The target is an Hpt domain-containing protein from Nocardioides.

Target sequence: MEAVDRAVLERLADELGDHEAVVEIVRGYLDLLPSRLDELDIDPATETGDEATRPRRLAAHTLKSGAMLLGASALAGAAEQVEHGGGSVEAVRVEARSAARDWRRWLANALARNPRHQ

Starting binder: SSLYYYYYFFLKTVTDIASEHDNRRALDLVDFLANYIETILRKNDPDDPRVLRKVQTIIDRLIRALRRFLD

The predicted pose of the binder on its target:
Amino acid sequence: MEAVDRAVLERLADELGDHEAVVEIVRGYLDLLPSRLDELDIDPATETGDEATRPRRLAAHTLKSGAMLLGASALAGAAEQVEHGGGSVEAVRVEARSAARDWRRWLANALARNPRHQ
Amino acid sequence: SSLYYYYYFFLKTVTDIASEHDNRRALDLVDFLANYIETILRKNDPDDPRVLRKVQTIIDRLIRALRRFLD
Repeated sequence: MEAVDRAVLERLADELGDHEAVVEIVRGYLDLLPSRLDELDIDPATETGDEATRPRRLAAHTLKSGAMLLGASALAGAAEQVEHGGGSVEAVRVEARSAARDWRRWLANALARNPRHQ
Repeated sequence: SSLYYYYYFFLKTVTDIASEHDNRRALDLVDFLANYIETILRKNDPDDPRVLRKVQTIIDRLIRALRRFLD
């Protein structure tokens, strides 16, 4: 089962009229991913209250928005639960690994078709 | 710097247009752009001309694509 719906990526490319713009968006998301996952690891037990969880909620929101845009609905769902104070960071990490694998595969195929993009 | 002014003006303009059209996908793209640009600027020296040129090229490409998306 694919973690990334390639039809969503292709629809986005069609809507933007620029396949290379989607390549840059996917690259950008993958570049952000390690930092955003690290931000989810903030231990709620060491901080309490709304301000204490704000960095985690913002990181989860960012992961969700990009995942929805780029066709990773399972990752978006896991991130949404963490954004709202539920779910698990481990679930987000599992879905992020799966989506990243599919996004990297998609990128490799896109670059093979247009080497100048590199 | 002019990069922050350009970014701010772009973000505000596109957010207003996307909100008027209830275009969720455009709002998700704007949210992504805001985070991507901030991350590039945080990871790099914003006074480095090579970083500045690279960021401006990315922003210009995405602005053009986004305008077509909202069309």

Everything said here about structures and binding comes from computational prediction, not measurement.

## Variant 1

Under L33->Y, A65->Y, R68->K and F69->L, the predicted interface became stronger, making this the incumbent. On binder helix 3, A65 had touched only target L16, whereas Y65 also reached A21 and I25 and hydrogen-bonded to E24. Binder K68 settled against target L16, L69 kept the phenylalanine's contacts, and Y33, on helix 2, newly met target I25. Fuller coverage of this largely nonpolar patch probably helped.

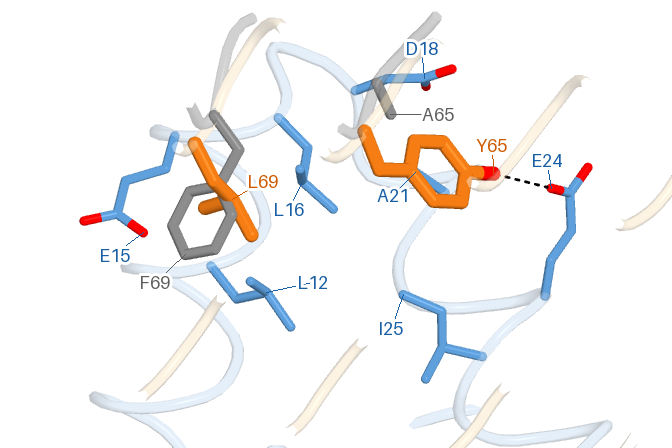
A65->Y and F69->L near target E15, L16, A21, E24 and I25, with old side chains gray, new ones orange and target residues blue. Dashes in these pictures mark polar contacts in a single prediction; the text goes by what most predictions agree on, which may be fewer bonds.

## Variant 2

With F32->I, Y33->W and K68->E, the binder's predicted hold was far weaker, and no reliable pose emerged. Binder F32 had lain against target I25, G28 and Y29. Glycine leaves room for a flat ring, which isoleucine may fill poorly, though the bulkier W33 or the charge reversal at 68 could also be responsible.

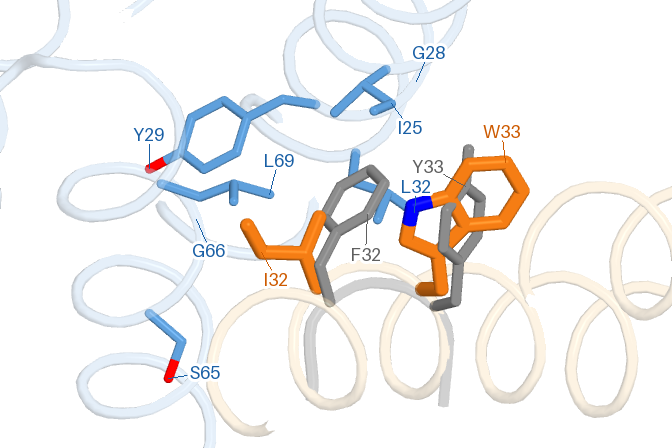
F32->I and Y33->W, overlaid on the earlier pose, near target I25, G28, Y29 and L32.

## Variant 3

D28->Q, N35->D and E38->G were predicted to be neutral for binding, so the incumbent stayed. On helix 2, D35 traded the asparagine's hydrogen bond to target T62 for a salt bridge with target R36. Binder Q28 still rested on target L69, while binder L29 lost that contact. Position 38 made no steady contact either way.

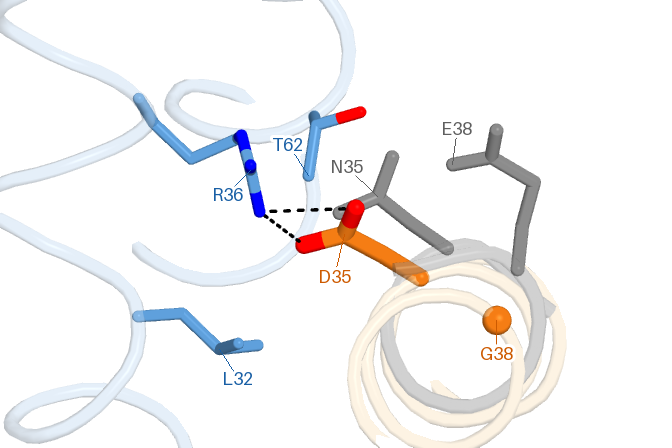
N35->D and E38->G, shown with target L32, R36 and T62.

## Variant 4

Under R25->M, L29->N and K68->A, the modelled interface became far weaker, with no dependable placement. Binder R25 had formed a salt bridge with target E15, while binder L29 and K68 had touched target L69 and L16, respectively. Removing charge pairing and nonpolar contact together was plausibly too much.

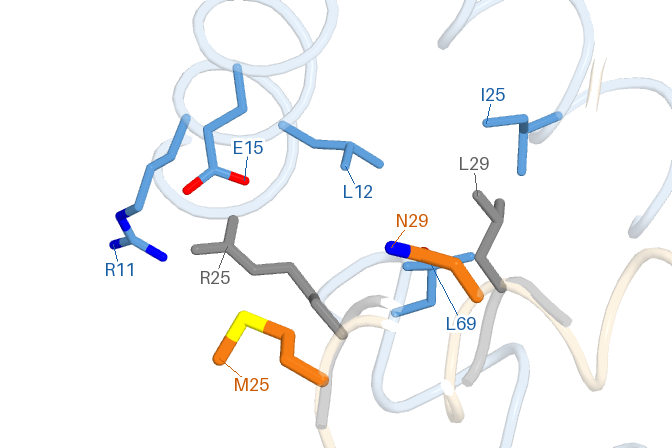
R25->M and L29->N, overlaid on the earlier pose, near target R11, E15, I25 and L69.

## Variant 5

In the R25->A, T39->S and R53->K variant, the predicted hold was far weaker, and the pose was again uncertain. Alanine cannot pair with target E15, and serine lacks the methyl group of binder T39, which had touched target L32 and hydrogen-bonded to R36. Binder R53 had no steady contact. The mutation at 25 was a suspect, but was not isolated.

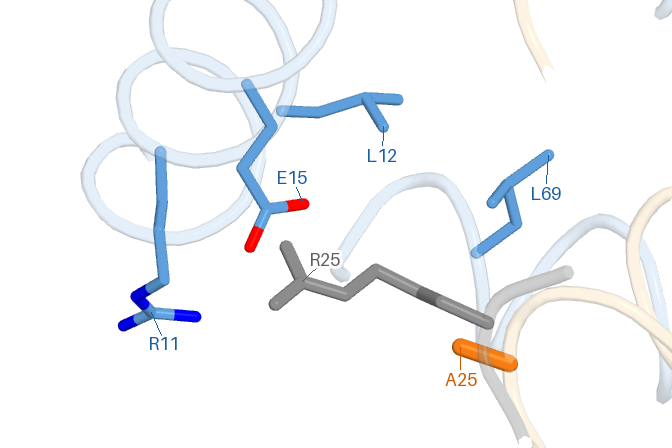
R25->A, overlaid on the earlier pose, near target R11, L12, E15 and L69.

## Variant 6

D28->Q, I40->L and K54->E came out neutral for predicted binding and were not kept. Binder Q28 lay on target L69 as the aspartate had, suggesting that this contact did not need a charge. Binder positions 40 and 54 stayed off the interface, and L29 picked up target I25 to no evident benefit.

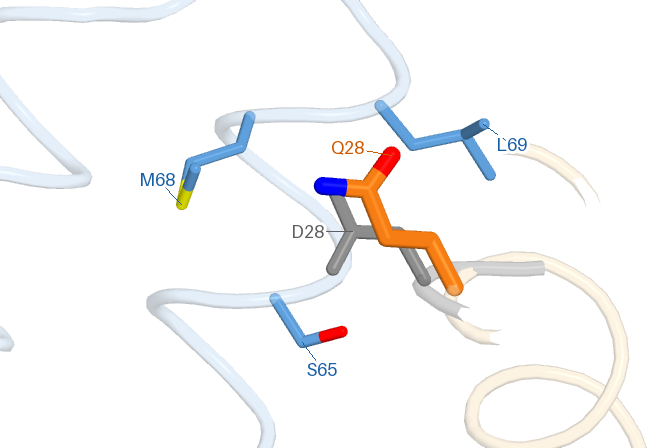
D28->Q beside target S65, M68 and L69.

## Variant 7

Under R25->Q, D31->E and L69->F, the computed interface became weaker. The longer E31 on helix 2 hydrogen-bonded to target H61 and S65, which D31 had only grazed, and binder F69 added target L12. However, Q25 reduced the salt bridge with target E15 to a hydrogen bond. That loss may have outweighed the gains, and the incumbent stood.

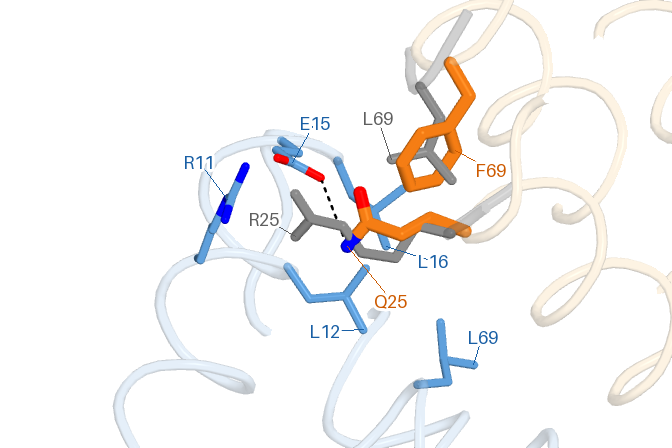
R25->Q and L69->F near target R11, L12, E15 and L16.

## Variant 8

With D28->L, N35->D and K68->R, the binder's predicted hold was essentially unchanged. Binder L28 spread across target S65, M68 and L69, D35 paired with target R36, and R68 hydrogen-bonded to the backbone of target L16. Binder L29 lost target L69. The added contacts brought no net gain, and nothing was carried forward.

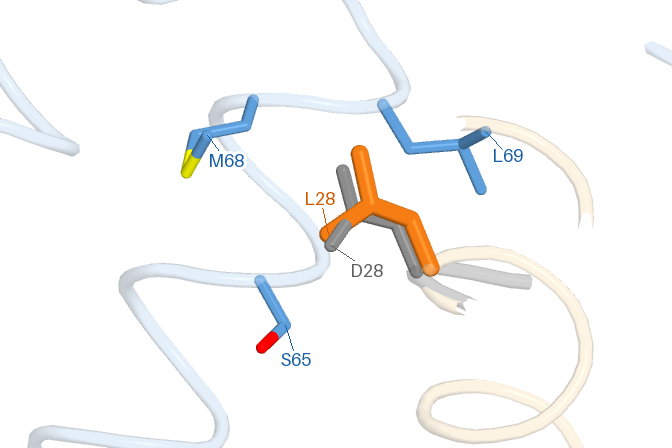
D28->L beside target S65, M68 and L69.

## Variant 9

S2->P, N35->D and R61->K were predicted to benefit binding and gave the new incumbent. Binder D35 again exchanged a hydrogen bond to target T62 for the R36 salt bridge. K61, on helix 3, preserved the arginine's pairing with target E24, and P2, on helix 1, made no steady contact. The new bridge is a tempting explanation, but it also appeared in two neutral variants, so the accompanying mutations probably mattered.

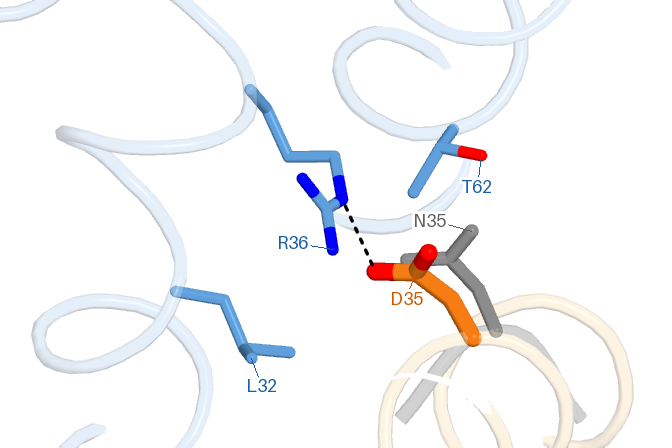
N35->D near target L32, R36 and T62.

## Variant 10

Under L3->I, D28->Q and Y65->R, the predicted interface became stronger, and all three were kept. Binder R65 retained the tyrosine's packing on target L16 and A21 and added a salt bridge with E24, as suits a long aliphatic stem with a charged tip. Binder Q28 shifted from target S65 toward M68 while staying on L69, and I3 remained off the interface. Binder L29, Y33 and K43 lost contacts. Since D28->Q had appeared in neutral variants, R65 was the likeliest contributor.

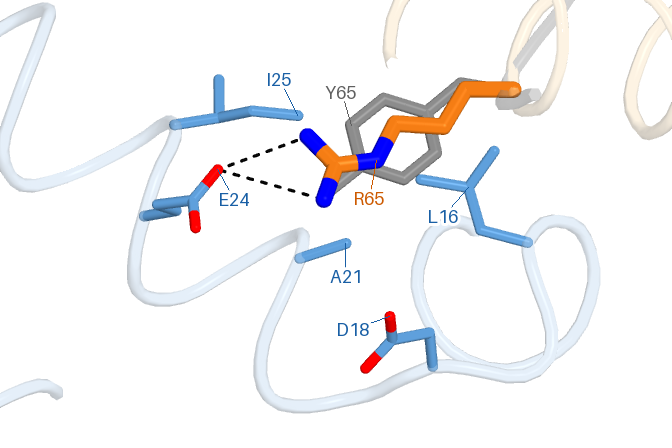
Y65->R among target L16, D18, A21, E24 and I25.

## Variant 11

In the L29->Y, D31->E, K61->S and K68->L variant, the modelled hold was far weaker, with no trustworthy pose. Serine could not replace binder K61's salt bridge with target E24. Tyrosine may have crowded a spot where binder L29 only brushed target I25 and L69. The hydrogen bond from binder D31 to target S65 and the packing of binder K68 on target L16 were also at stake, so the cause remained unresolved.

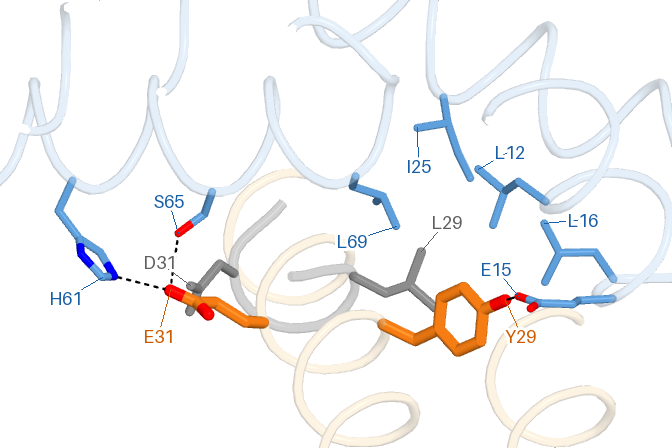
L29->Y and D31->E, shown with target I25, H61, S65 and L69.

## Variant 12

P2->S, I17->L, L27->I and R65->Y were predicted to be strongly detrimental to binding. Binder Y65 kept target L16 and A21 and added I25, but made a hydrogen bond to E24 in place of the salt bridge. The other positions had no steady target contact. So small a change in contacts hardly explained so large a drop, and effects on the binder's own fold were possible.

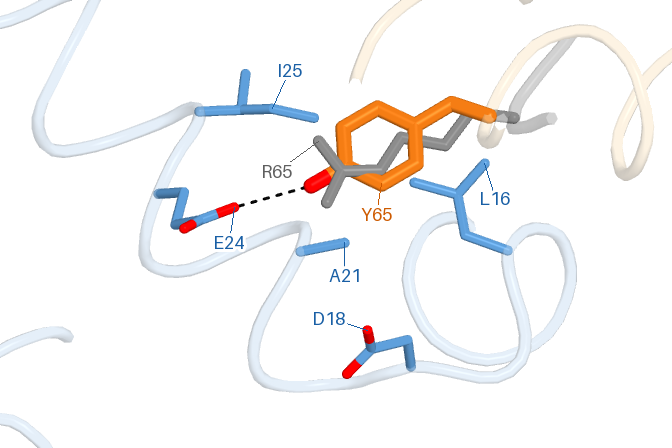
R65->Y among target L16, A21, E24 and I25.

## Variant 13

Under R25->E, D31->Q, K61->R and R65->F, the predicted interface became far weaker. Binder R25 had touched target R11 and L12 and paired with E15, whereas E25 put a negative charge beside that glutamate. Binder F65 kept its nonpolar contacts but gave up the bridge to target E24. Binder Q31 and R61 preserved their bonds to target S65 and E24, so poorer charge matching at 25 and 65 was the probable cause.

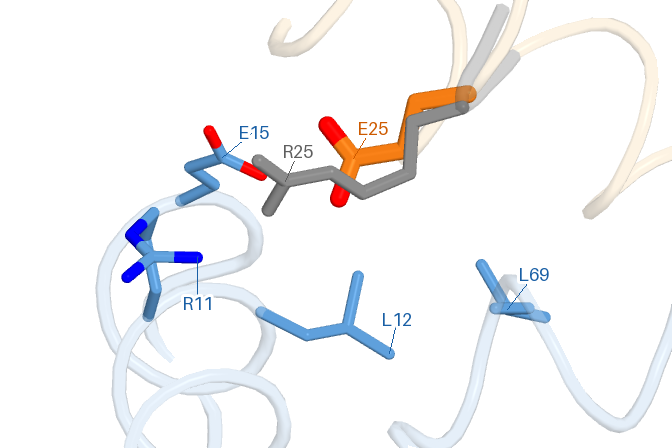
R25->E near target R11, L12 and E15.

## Variant 14

With T39->S and L62->A, the binder's predicted hold was stronger, and this became the incumbent. Binder S39 lost the hydrogen bond to target R36 and only skimmed L32, while position 62 had no steady contact before or after. Binder Y36 gained target G28, but binder R65 and L69 came off target L16. Smaller side chains may have let the helices settle differently, although the contacts did not explain the gain. T39->S alone now looked an unlikely cause of variant 5's collapse.

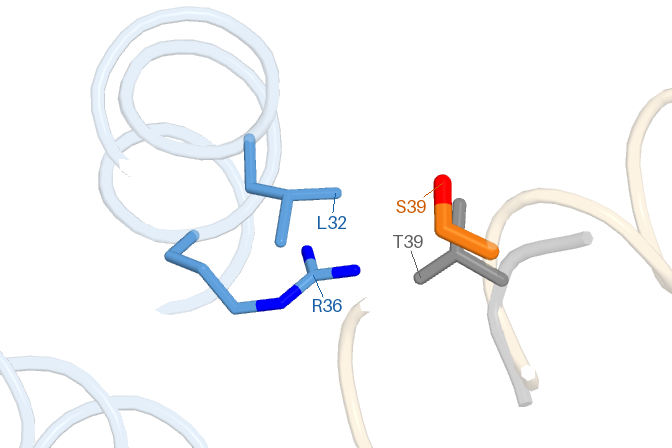
T39->S near target L32 and R36.

## Variant 15

I17->L, R24->D and R65->Y were neutral for predicted binding, leaving the incumbent in place. Binder Y65 lost the salt bridge with target E24 but reached L16 and hydrogen-bonded to D18. Binder D24 gave up only a glancing touch on target M68, and L17 made no steady contact. Tyrosine was thus tolerated at 65 here, which argued against blaming it alone for variant 12.

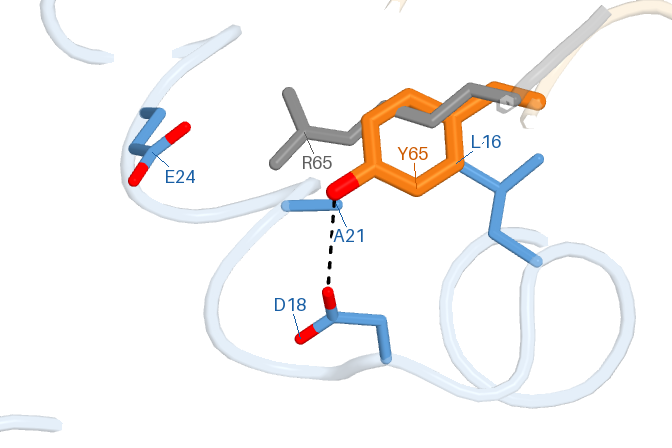
R65->Y among target L16, D18, A21 and E24.

## Variant 16

Under Q28->T, D31->Y and D35->W, the computed interface became far weaker, and no reliable pose was found. Binder D31 had hydrogen-bonded to target H61 and S65, D35 had paired with target R36, and Q28 had rested on target S65 and L69. Large aromatics probably fitted this polar stretch badly, besides removing its acidic partners.

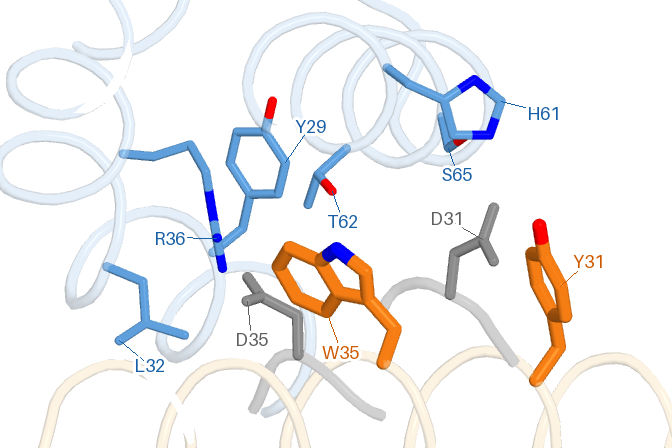
D31->Y and D35->W, shown with target R36, H61, T62 and S65.

## What the target wants

The best design was variant 14, with a confidently modelled interface and predicted binding far better than the start's.

Final binder: SPIYYYYYFFLKTVTDIASEHDNRRALQLVDFYADYIESILRKNDPDDPRVLRKVQTIIDKAIRRLRKLLD

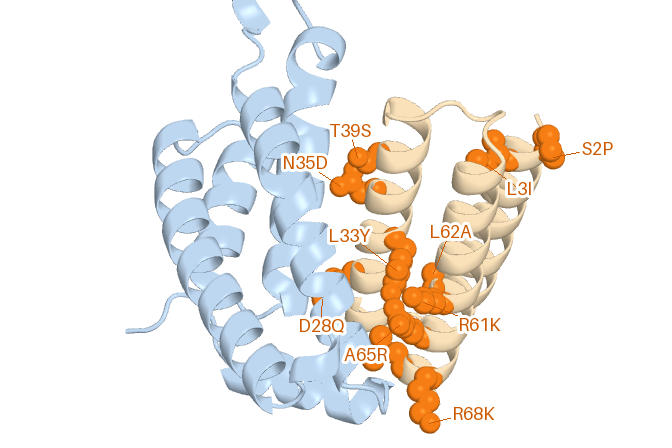
The final complex, with the target pale blue, the binder pale orange and side chains that differ from the start as orange spheres.

The predictions favored nonpolar packing flanked by matched charges, presented by binder helices 2 and 3. Aromatics at binder 32 and 36 covered target I25, G28, Y29 and L32. Small acids suited binder 31, facing target H61 and S65, and binder 35, facing target R36. Target E15 was best met by arginine at binder 25, and target E24 by basic residues at 61 and 65, although tyrosine could serve at 65. Binder K68 and L69 rested on target L16 and E15, while position 28, over target L69, accepted aspartate, glutamine or leucine.

The predictions argued most consistently against replacing binder R25, since every variant that did so fared worse. They also disfavored variants that put bulky aromatics at binder 29, 31 or 35, lost the ring at 32, or removed the positive charge at 61 or 68. All of these mutations came in combinations, so their individual effects remain inferences.